# Substitutions in a nanobody against replication protein RepA

The target is replication protein RepA from a Candidatus Aenigmatarchaeota archaeon.

Target sequence, possibly a single domain: MFALRYIPKKISEINSKTDSRIAIVGKVIEQGENSFVLEDDSGKVEIESEEEVELNKTVRVFCSLTENQLKADIVQSLNGFDLNLFNKVKELYNKAGV

Starting nanobody (VHH), numbered sequentially along the chain: QVKLEESGGGSVQTGGSLRLTCAASGRTLSTYSMGWFRQAPGKEREFVSGISWNGGLTGYADSVKGRFTISRDNAKNTVDLQMNSLKPEDTAIYYCAATDLNTGRLPERRVDYWGQGTQVTVSS

This is the structural model for those sequences.
Amino acid sequence: MFALRYIPKKISEINSKTDSRIAIVGKVIEQGENSFVLEDDSGKVEIESEEEVELNKTVRVFCSLTENQLKADIVQSLNGFDLNLFNKVKELYNKAGV
Amino acid sequence: QVKLEESGGGSVQTGGSLRLTCAASGRTLSTYSMGWFRQAPGKEREFVSGISWNGGLTGYADSVKGRFTISRDNAKNTVDLQMNSLKPEDTAIYYCAATDLNTGRLPERRVDYWGQGTQVTVSS
Repeated sequence: MFALRYIPKKISEINSKTDSRIAIVGKVIEQGENSFVLEDDSGKVEIESEEEVELNKTVRVFCSLTENQLKADIVQSLNGFDLNLFNKVKELYNKAGV
Repeated sequence: QVKLEESGGGSVQTGGSLRLTCAASGRTLSTYSMGWFRQAPGKEREFVSGISWNGGLTGYADSVKGRFTISRDNAKNTVDLQMNSLKPEDTAIYYCAATDLNTGRLPERRVDYWGQGTQVTVSS
């Protein structure tokens, strides 16, 4: 299966008539049994997930939108470690390294 | 605070139509998703239909899909439920509900405001 394209959206911009796969960045403010609530500067949304996410973490959630329900396909942490590692690897591969 | 007032309930025969309106007062609900739940005698309250604050997400219970249409007018601070092709099993008290989640399917546990309800009765 070829990789699916996810369109970045603010929570307030979600529209089931035009959107099927979206990416949302926000803070996890509630963890339920089969869902969590994500908040960005535009609103709050409930996202179905079988995996637990840590409260108060900032994440990027790659979602499938079907029948007006969001399901998490991938939850990606946006902590500083991942960004620092990415930048360090990129620095090593620039013309000064490999 | 916020007060939700339902109107448009009443009695109709099978196959008839009714339009319910929920009017919010005290504060605009332009950042709230709104919807309708109903409770028939002897049954638990169930979700009927919902609409997000910008109208981008709408939801319907399977039992009403194709017959009911939800819409909202943020300038009037109202949400309407057009109910067509009514059946006796649609008889219930209908409650307006509001949540701060951006959703077309309101989870009951996250409803912040409820109306007092309006009776809809559909006779054979």

All structures and binding effects here are computed predictions, with no experimental measurement behind them.

## Trial 1: p.Thr58Trp

Binder Thr58, in CDR2, hydrogen-bonds through its backbone to target Asn68. In this model, p.Thr58Trp appears to leave the binder better at binding the target, and it is carried forward.

Trp58 keeps the backbone bond and lies against target Lys17 and Asn68, while binder Leu57 loses contact with target Ser16. The contacts do not settle whether the benefit comes from adding tryptophan or from removing threonine.

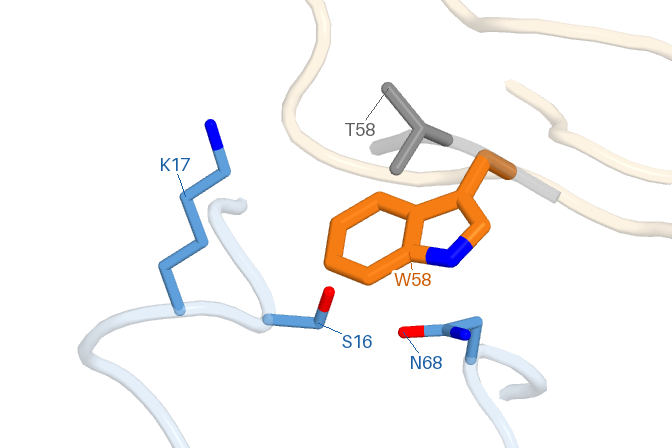
Binder p.Thr58Trp beside target Ser16, Lys17 and Asn68, with the old side chain gray, the new one orange and target residues blue. Dashes in these pictures mark polar contacts in a single prediction; some don't hold up in repeat predictions, and the text doesn't count them.

## Trial 2: p.Leu57Ile/p.Asp100Glu/p.Leu101Phe

CDR2 Leu57 touches target Ile14 and Asn68. In CDR3, Asp100 rests against target Lys44 in a salt bridge, and Leu101 contacts target Val37, Lys44, Val45 and Glu46. The predicted effect of p.Leu57Ile/p.Asp100Glu/p.Leu101Phe on binding is strongly detrimental, and the set is dropped.

Ile57 keeps the same partners. Glu100 retains the salt bridge without the packing, and Phe101 loses target Glu46. Elsewhere, binder Arg110 pairs with that glutamate and binder Arg105 leaves target Gln69. The larger CDR3 side chains may fit poorly, but their effects are not isolated.

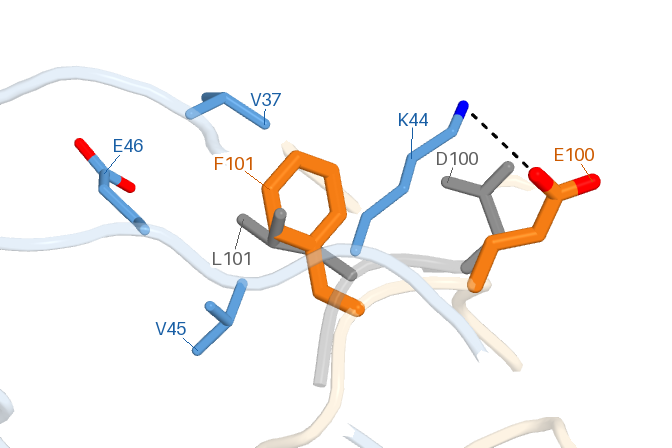
Binder p.Asp100Glu/p.Leu101Phe with target Val37, Lys44, Val45 and Glu46.

## Trial 3: p.Leu29Ile

Binder Leu29, in CDR1, has no persistent contact with the target. What is modeled here is p.Leu29Ile, and it appears to impair binding, so leucine stays.

Ile29 does not engage the target either, and binder Leu57 loses contact with target Asn68. An indirect effect on loop packing is possible, though the contacts give no clear explanation.

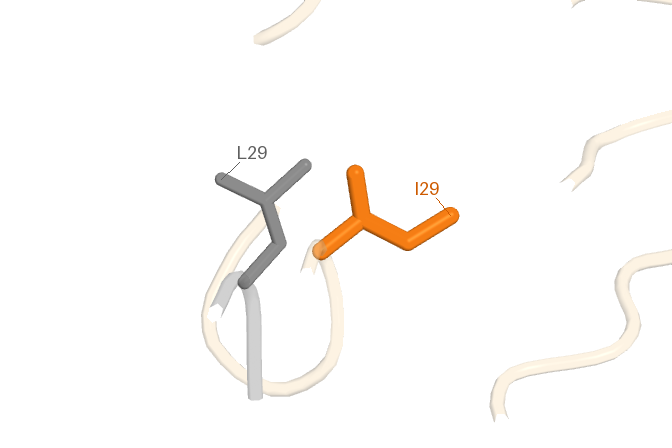
Binder p.Leu29Ile, with no target residue near enough to draw.

## Trial 4: p.Trp53Ala

CDR2 Trp53 leans against target Ser12. With p.Trp53Ala, the binder is predicted to grip the target better, and Ala53 joins Trp58 in the best design so far.

Ala53 makes no lasting target contact, and nothing new forms elsewhere. One inference is that a bulky indole beside a small polar residue costs more to accommodate than its contact returns.

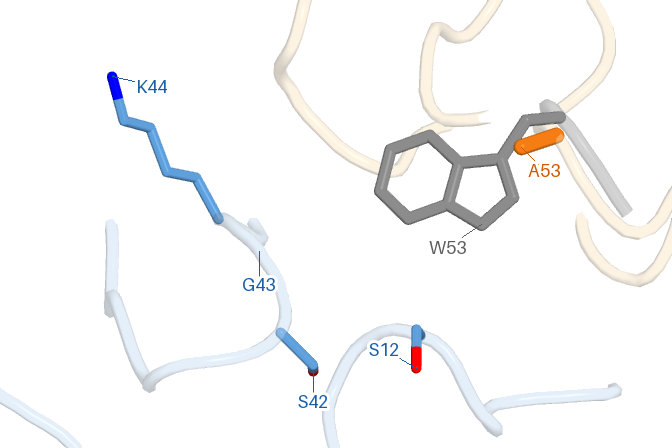
Binder p.Trp53Ala near target Ser12, Ser42, Gly43 and Lys44.

## Trial 5: p.Arg109Ser

CDR3 Arg109 forms salt bridges with target Glu30 and Glu46. For p.Arg109Ser, the computed consequence is that binding roughly holds. The best design so far keeps arginine.

Ser109 has no regular target partner, and binder Leu101 loses contact with target Val37. The salt bridges may contribute little net energy, as often happens when charged groups must give up water to pair.

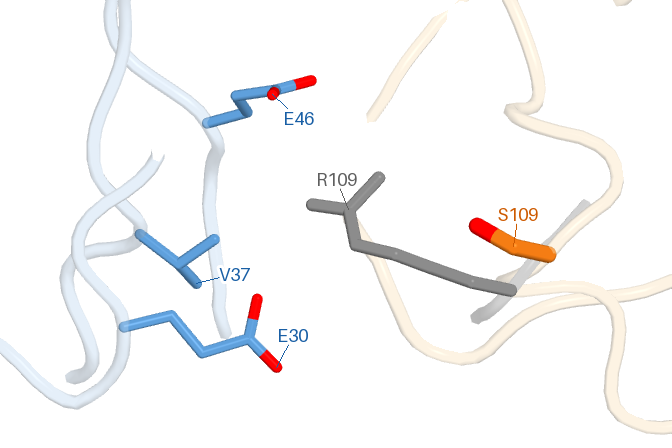
Binder p.Arg109Ser with target Glu30, Val37 and Glu46.

## Trial 6: p.Gly56Arg

The backbone of CDR2 Gly56 hydrogen-bonds with target Ser16, including a link between the main chains. In this model, p.Gly56Arg appears to leave the binder worse at binding the target, and it is not kept.

Arg56 preserves those bonds and touches target Asn15, and binder Pro107 meets target Glu46. However, binder Asn54 loses its hydrogen bond to the backbone of target Ile14. Glycine may allow a loop conformation that a side chain strains.

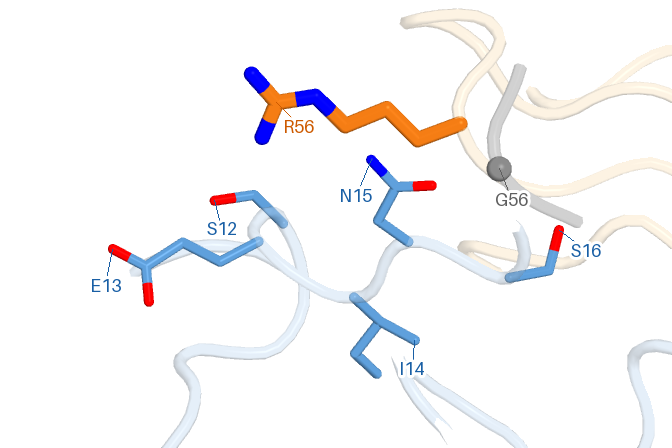
Binder p.Gly56Arg alongside target Ser12 through Ser16.

## Trial 7: p.Gly56Leu/p.Asn102Asp/p.Arg105Ile

Binder Gly56 bonds with target Ser16. In CDR3, Asn102 touches target Ile11, hydrogen-bonds to its backbone and pairs main chains with target Lys44, while Arg105 grazes target Gln69. The predicted effect of p.Gly56Leu/p.Asn102Asp/p.Arg105Ile is detrimental, and none is retained.

Leu56 reaches target Asn15 but keeps only the main-chain link to Ser16. Asp102 trades the bond to target Ile11 for more contact with Lys44, and Ile105 stays peripheral. Binder Leu57 and Trp58 gain contact with target Ser16, but binder Asn54, Trp58 and Leu101 lose interactions with target Ile14, Asn68 and Val45, respectively. Losing glycine could contribute, although the causes cannot be separated.

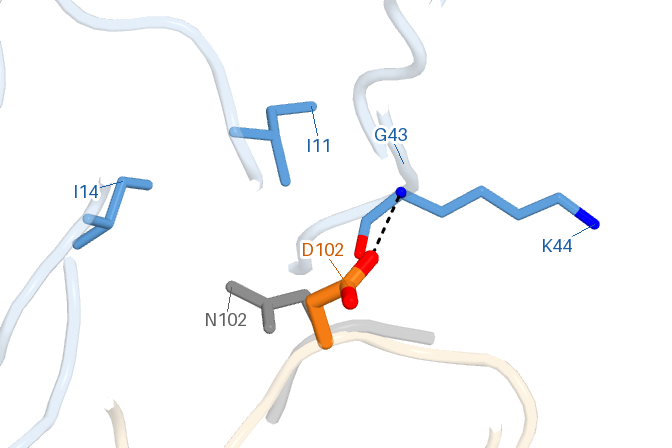
Binder p.Asn102Asp with target Ile11, Ile14, Gly43 and Lys44.

## Trial 8: p.Gly56Pro/p.Leu57Lys/p.Leu101Ile

In the binder, Gly56 bonds with target Ser16, Leu57 touches target Ile14 and Asn68, and Leu101 covers target Val37, Lys44 and Val45. What is modeled is p.Gly56Pro/p.Leu57Lys/p.Leu101Ile, and it appears to impair binding severely. The set is discarded.

The binder shifts on the target. Pro56 loses the bonds to target Ser16 and Lys57 loses target Ile14, while Ile101 keeps its partners. Binder Asn54 releases the target backbone, and new CDR3 contacts with target Val45 and Glu46 do not compensate. Disruption of CDR2 is a plausible cause, since proline restricts the backbone and lacks an amide hydrogen, and lysine brings charge to a nonpolar contact.

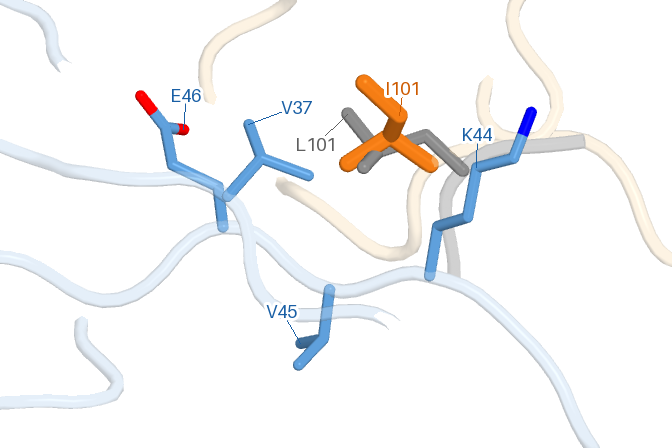
Binder p.Leu101Ile with target Val37, Lys44, Val45 and Glu46.

## Trial 9: p.Gly56Val

Binder Gly56, the backbone partner of target Ser16, now changes alone. With p.Gly56Val, the binder is predicted to grip the target far worse, so glycine remains.

Val56 touches target Asn15 but loses the main-chain pairing with Ser16. Binder Asn54 no longer bonds to target Ser12 or Ile14, and binder Trp58 leaves target Lys17, though binder Arg110 gains packing with target Glu30. Valine probably cannot adopt the backbone geometry that aligns this loop.

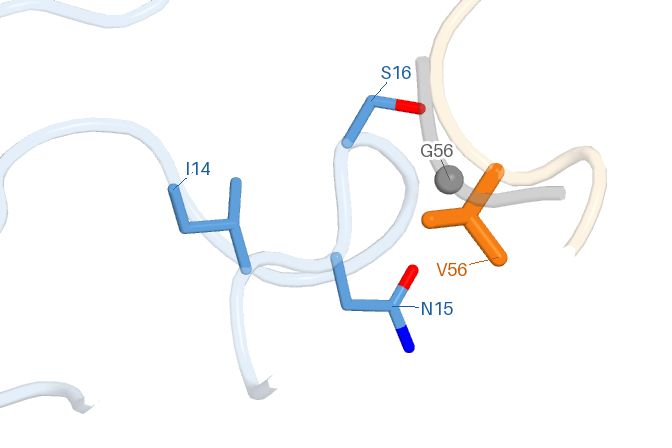
Binder p.Gly56Val beside target Ile14, Asn15 and Ser16.

## Trial 10: p.Leu57Ile

Binder Leu57 sits against target Ile14 and Asn68. For p.Leu57Ile alone, the computed consequence is that binding worsens, and leucine is kept.

Ile57 touches the same residues, so the contacts do not explain the decline. Branching nearer the backbone may fit less well despite similar hydrophobicity. This substitution could account for part of the loss in trial 2.

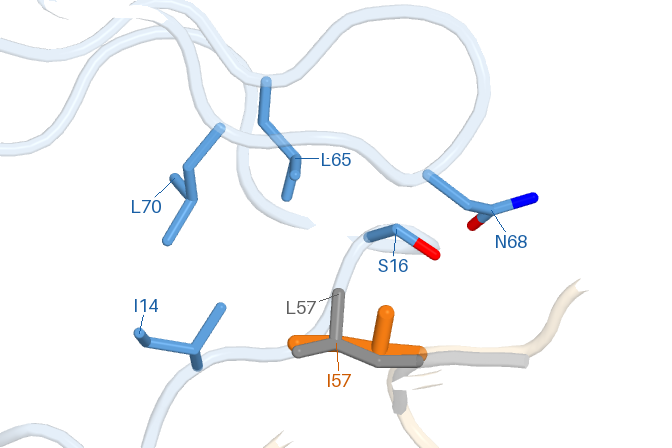
Binder p.Leu57Ile among target Ile14, Ser16, Leu65, Asn68 and Leu70.

## Trial 11: p.Trp58Ser

Binder Trp58 lies against target Lys17 and Asn68, with a backbone bond to the latter. In this model, p.Trp58Ser appears to leave the binder no better or worse at binding. Trp58 stays.

Ser58 keeps only the backbone bond, and binder Asn54 loses its bond to target Ile14. The ring's packing thus seems dispensable, which argues against it as the whole explanation for trial 1.

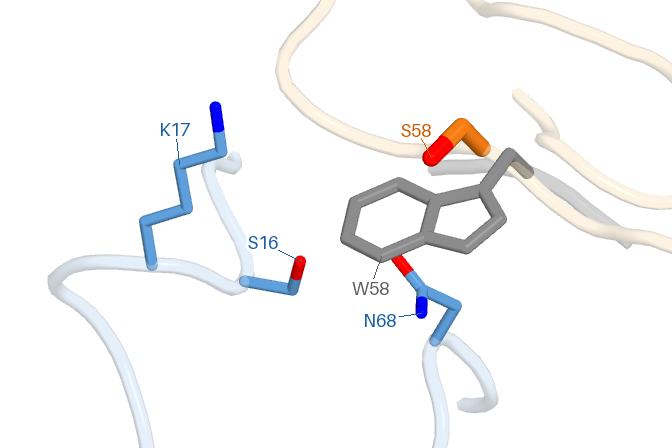
Binder p.Trp58Ser with target Ser16, Lys17 and Asn68.

## Trial 12: p.Leu29Ile/p.Trp58Tyr/p.Asn102Tyr

In the binder, Leu29 has no regular target partner, Trp58 touches target Lys17 and Asn68, and Asn102 bonds to the backbones of target Ile11 and Lys44. The predicted effect of p.Leu29Ile/p.Trp58Tyr/p.Asn102Tyr is favorable. All three join Ala53 in the best design so far.

Tyr102 spreads across target Ile11, Ser12 and Ile14, bonds to the backbone of Ile14 in place of Ile11, and keeps the Lys44 pairing. Tyr58 holds target Asn68 but not Lys17, and Ile29 remains unengaged. Binder Leu57 gains target Leu65, while binder Asn54 loses its bond to target Ile14. Tyr102, offering both a broad ring and a hydroxyl, is a plausible contributor, but this trial does not isolate it.

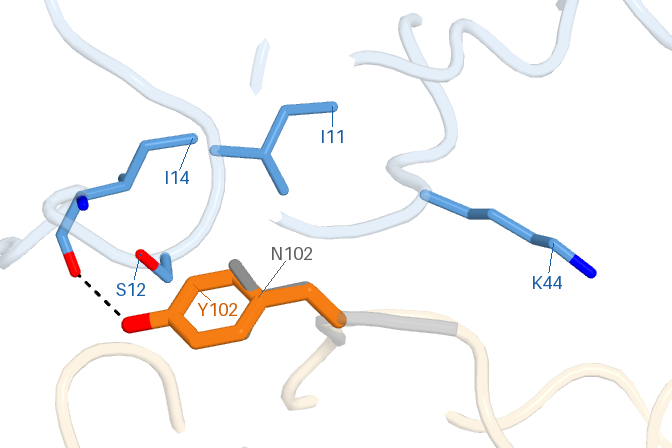
Binder p.Asn102Tyr with target Ile11, Ser12, Ile14 and Lys44.

## Trial 13: p.Arg110His

CDR3 Arg110 forms a salt bridge with target Glu30 but also lies near the positive charge of target Lys44. What is modeled is p.Arg110His, and it appears to leave binding essentially unaffected. It is not adopted.

His110 hydrogen-bonds to target Glu30. A mostly neutral histidine gives up both attraction and repulsion, and these changes may cancel.

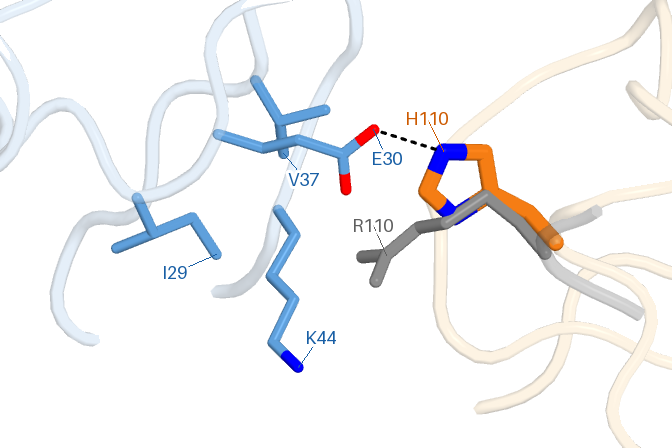
Binder p.Arg110His near target Ile29, Glu30, Val37 and Lys44.

## Trial 14: p.Tyr58Ile

Binder Tyr58 meets target Asn68 through packing and a backbone hydrogen bond. With p.Tyr58Ile, the binder is predicted to grip the target about the same, and tyrosine stays.

Ile58 retains the bond without the packing, and binder Leu57 gains contact with target Ser16. As in trial 11, a ring seems optional at a position that bonds through its backbone.

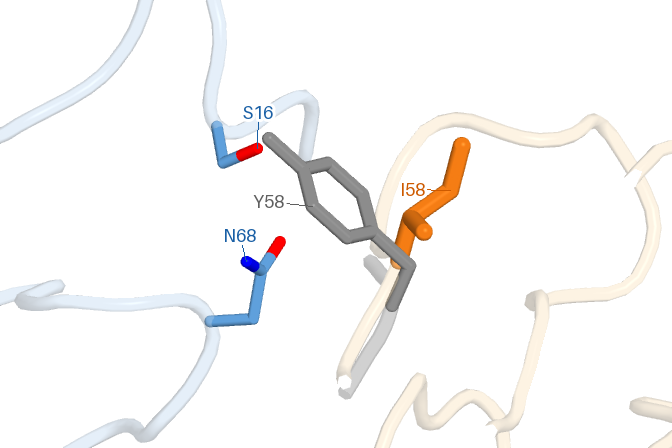
Binder p.Tyr58Ile beside target Ser16 and Asn68.

## Trial 15: p.Tyr58Asp/p.Leu101Trp/p.Tyr102Phe

In the binder, Tyr58 touches target Asn68, Leu101 covers target Val37, Lys44 and Val45, and Tyr102 spans target Ile11, Ser12 and Ile14. For p.Tyr58Asp/p.Leu101Trp/p.Tyr102Phe, the computed consequence is that binding worsens, so the set is dropped.

Asp58 keeps only its backbone bond, and Trp101 loses target Val45. Phe102 preserves the ring contacts but, lacking a hydroxyl, loses the bond to target Ile14. New bonds from binder Asn54 and Gly55 to target Ile14 and Lys17 do not compensate. The missing hydroxyl, the bulk at 101 or the charge at 58 could each contribute.

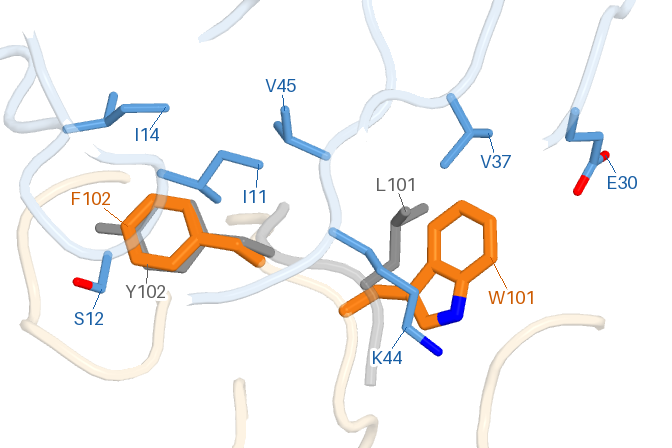
Binder p.Leu101Trp/p.Tyr102Phe with target residues including Ile11, Ile14, Val37, Lys44 and Val45.

## Trial 16: p.Gly56His

Binder Gly56 still hydrogen-bonds with target Ser16. In this model, p.Gly56His appears to leave the binder worse at binding the target, and it is set aside.

His56 keeps that bonding and touches target Asn15. Binder Tyr58 loses its packing with target Asn68, binder Leu57 gains target Ser16, and the CDR3 salt bridges rearrange. As with arginine, the added contact may not repay the strain of replacing glycine.

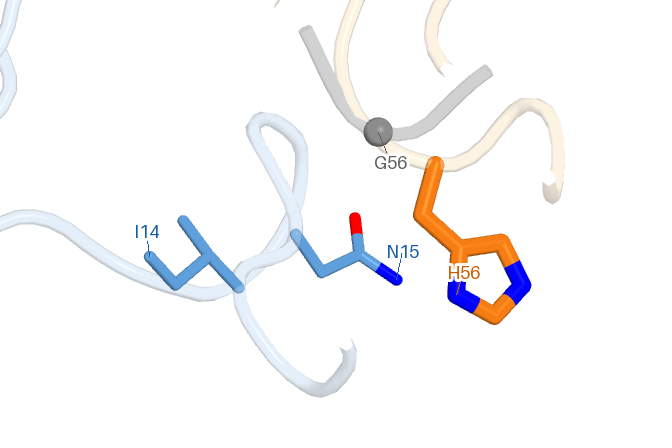
Binder p.Gly56His beside target Ile14 and Asn15.

## Trial 17: p.Leu57Ile/p.Asp100Glu/p.Arg109Lys

In the binder, Leu57 contacts target Ile14, Leu65 and Asn68, Asp100 pairs with target Lys44, and Arg109 bridges to target Glu30 and Glu46. The predicted effect of p.Leu57Ile/p.Asp100Glu/p.Arg109Lys is strongly detrimental, and none is carried forward.

Ile57 loses target Leu65, Glu100 keeps its salt bridge but not its packing, and Lys109 finds no stable partner. Each substitution conserves chemical class, so shape and reach probably matter. Ile57 and Glu100 also occur together in the large loss of trial 2, which casts suspicion on Glu100 without isolating it.

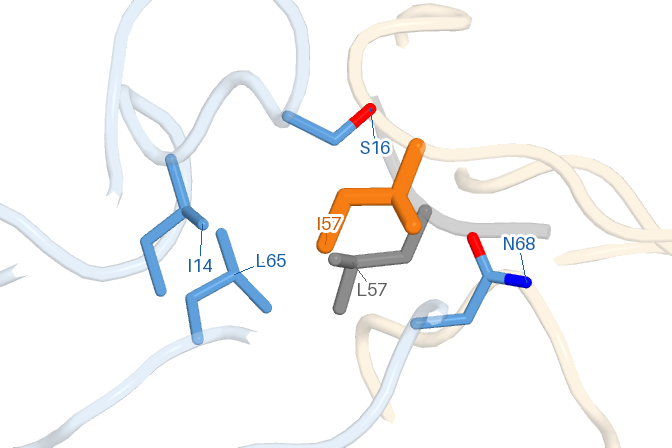
Binder p.Leu57Ile with target Ile14, Ser16, Leu65 and Asn68.

## Trial 18: p.Gly56Ala

Binder Gly56, bonded to target Ser16, gains a methyl group. What is modeled is p.Gly56Ala, and it appears to impair binding severely. Glycine is retained.

Ala56 touches target Asn15 and keeps only the main-chain link to Ser16. Because alanine fares worse than arginine or histidine, bulk alone is an unlikely explanation. The loop more probably depends on backbone angles that favor glycine.

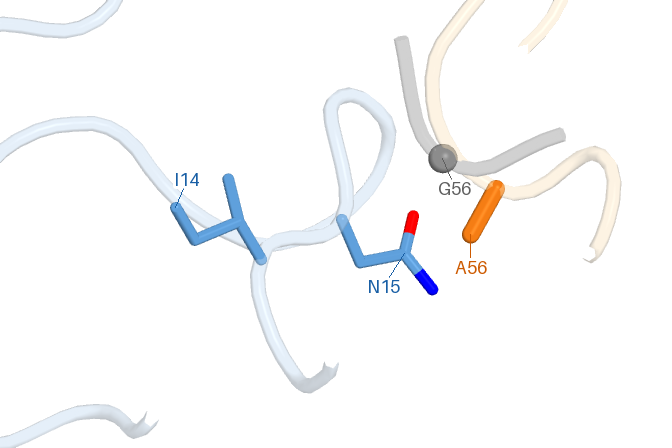
Binder p.Gly56Ala beside target Ile14 and Asn15.

## Trial 19: p.Tyr58Thr/p.Tyr102Asn/p.Arg109Ser

In the binder, Tyr58 touches target Asn68, Tyr102 covers target Ile11, Ser12 and Ile14, and Arg109 pairs with target Glu30 and Glu46. With p.Tyr58Thr/p.Tyr102Asn/p.Arg109Ser, the binder is predicted to grip the target worse, and the set is not kept.

Thr58 retains just the backbone bond, Asn102 bonds to target Ile11 again but gives up Ser12 and Ile14, and Ser109 loses the salt bridges. Since p.Arg109Ser alone is about neutral in trial 5, the reversions at 58 and 102 are the likelier causes.

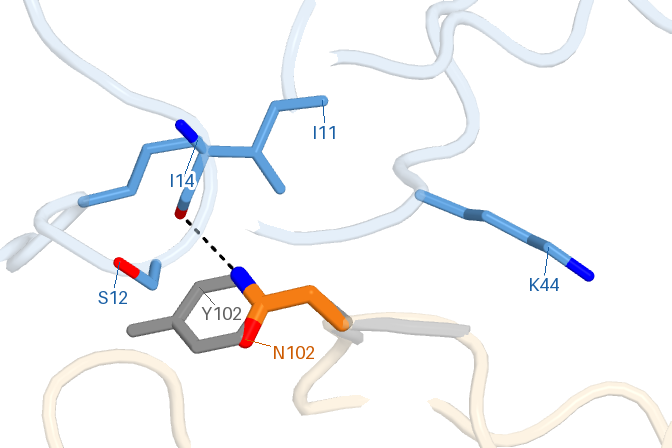
Binder p.Tyr102Asn with target Ile11, Ser12, Ile14 and Lys44.

## The best design overall

The best design comes from trial 12 and carries p.Leu29Ile/p.Trp53Ala/p.Thr58Tyr/p.Asn102Tyr. It is predicted to bind far better than the starting nanobody, and its interface is modeled with confidence.

Final sequence: QVKLEESGGGSVQTGGSLRLTCAASGRTISTYSMGWFRQAPGKEREFVSGISANGGLYGYADSVKGRFTISRDNAKNTVDLQMNSLKPEDTAIYYCAATDLYTGRLPERRVDYWGQGTQVTVSS

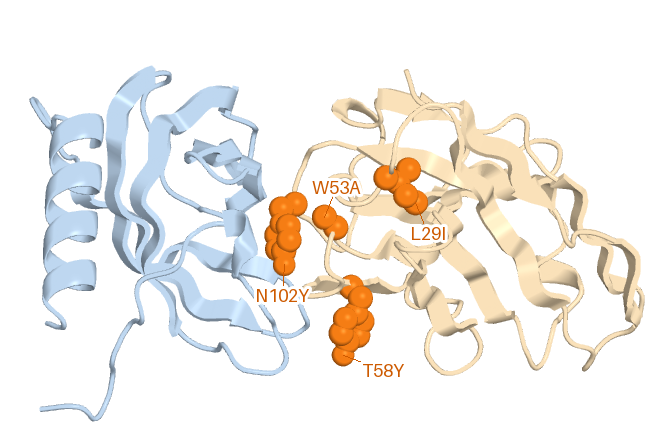
The final complex, with the target pale blue, the binder pale orange and side chains that differ from the start as orange spheres.

## What this target wants from a binder

In CDR2, the predictions favor glycine at 56, bonding through its backbone with target Ser16, and leucine at 57, against target Ile14, Leu65 and Asn68. Alanine is preferred to tryptophan at 53, next to the bond from binder Asn54 to target Ser12. Position 58 holds target Asn68 through its backbone and accepts tryptophan, tyrosine, serine or isoleucine, while threonine appears less suitable.

In CDR3, the favored combination is a short acidic Asp100 against target Lys44, an aliphatic Leu101 over target Val37, Lys44 and Val45, and Tyr102, which covers target Ile11, Ser12 and Ile14 and bonds to the target backbone. These preferences come only from combined substitutions. Binder Arg109 and Arg110 form salt bridges, but each can be replaced with little predicted change. CDR1 Ile29 is unfavorable alone, so its presence in the final design is no evidence of benefit.

The predictions argue most clearly against replacing binder Gly56 or putting isoleucine at 57, and more tentatively against glutamate at 100 or aromatic bulk at 101. They appear to reward backbone fit and side-chain shape more than added contacts alone.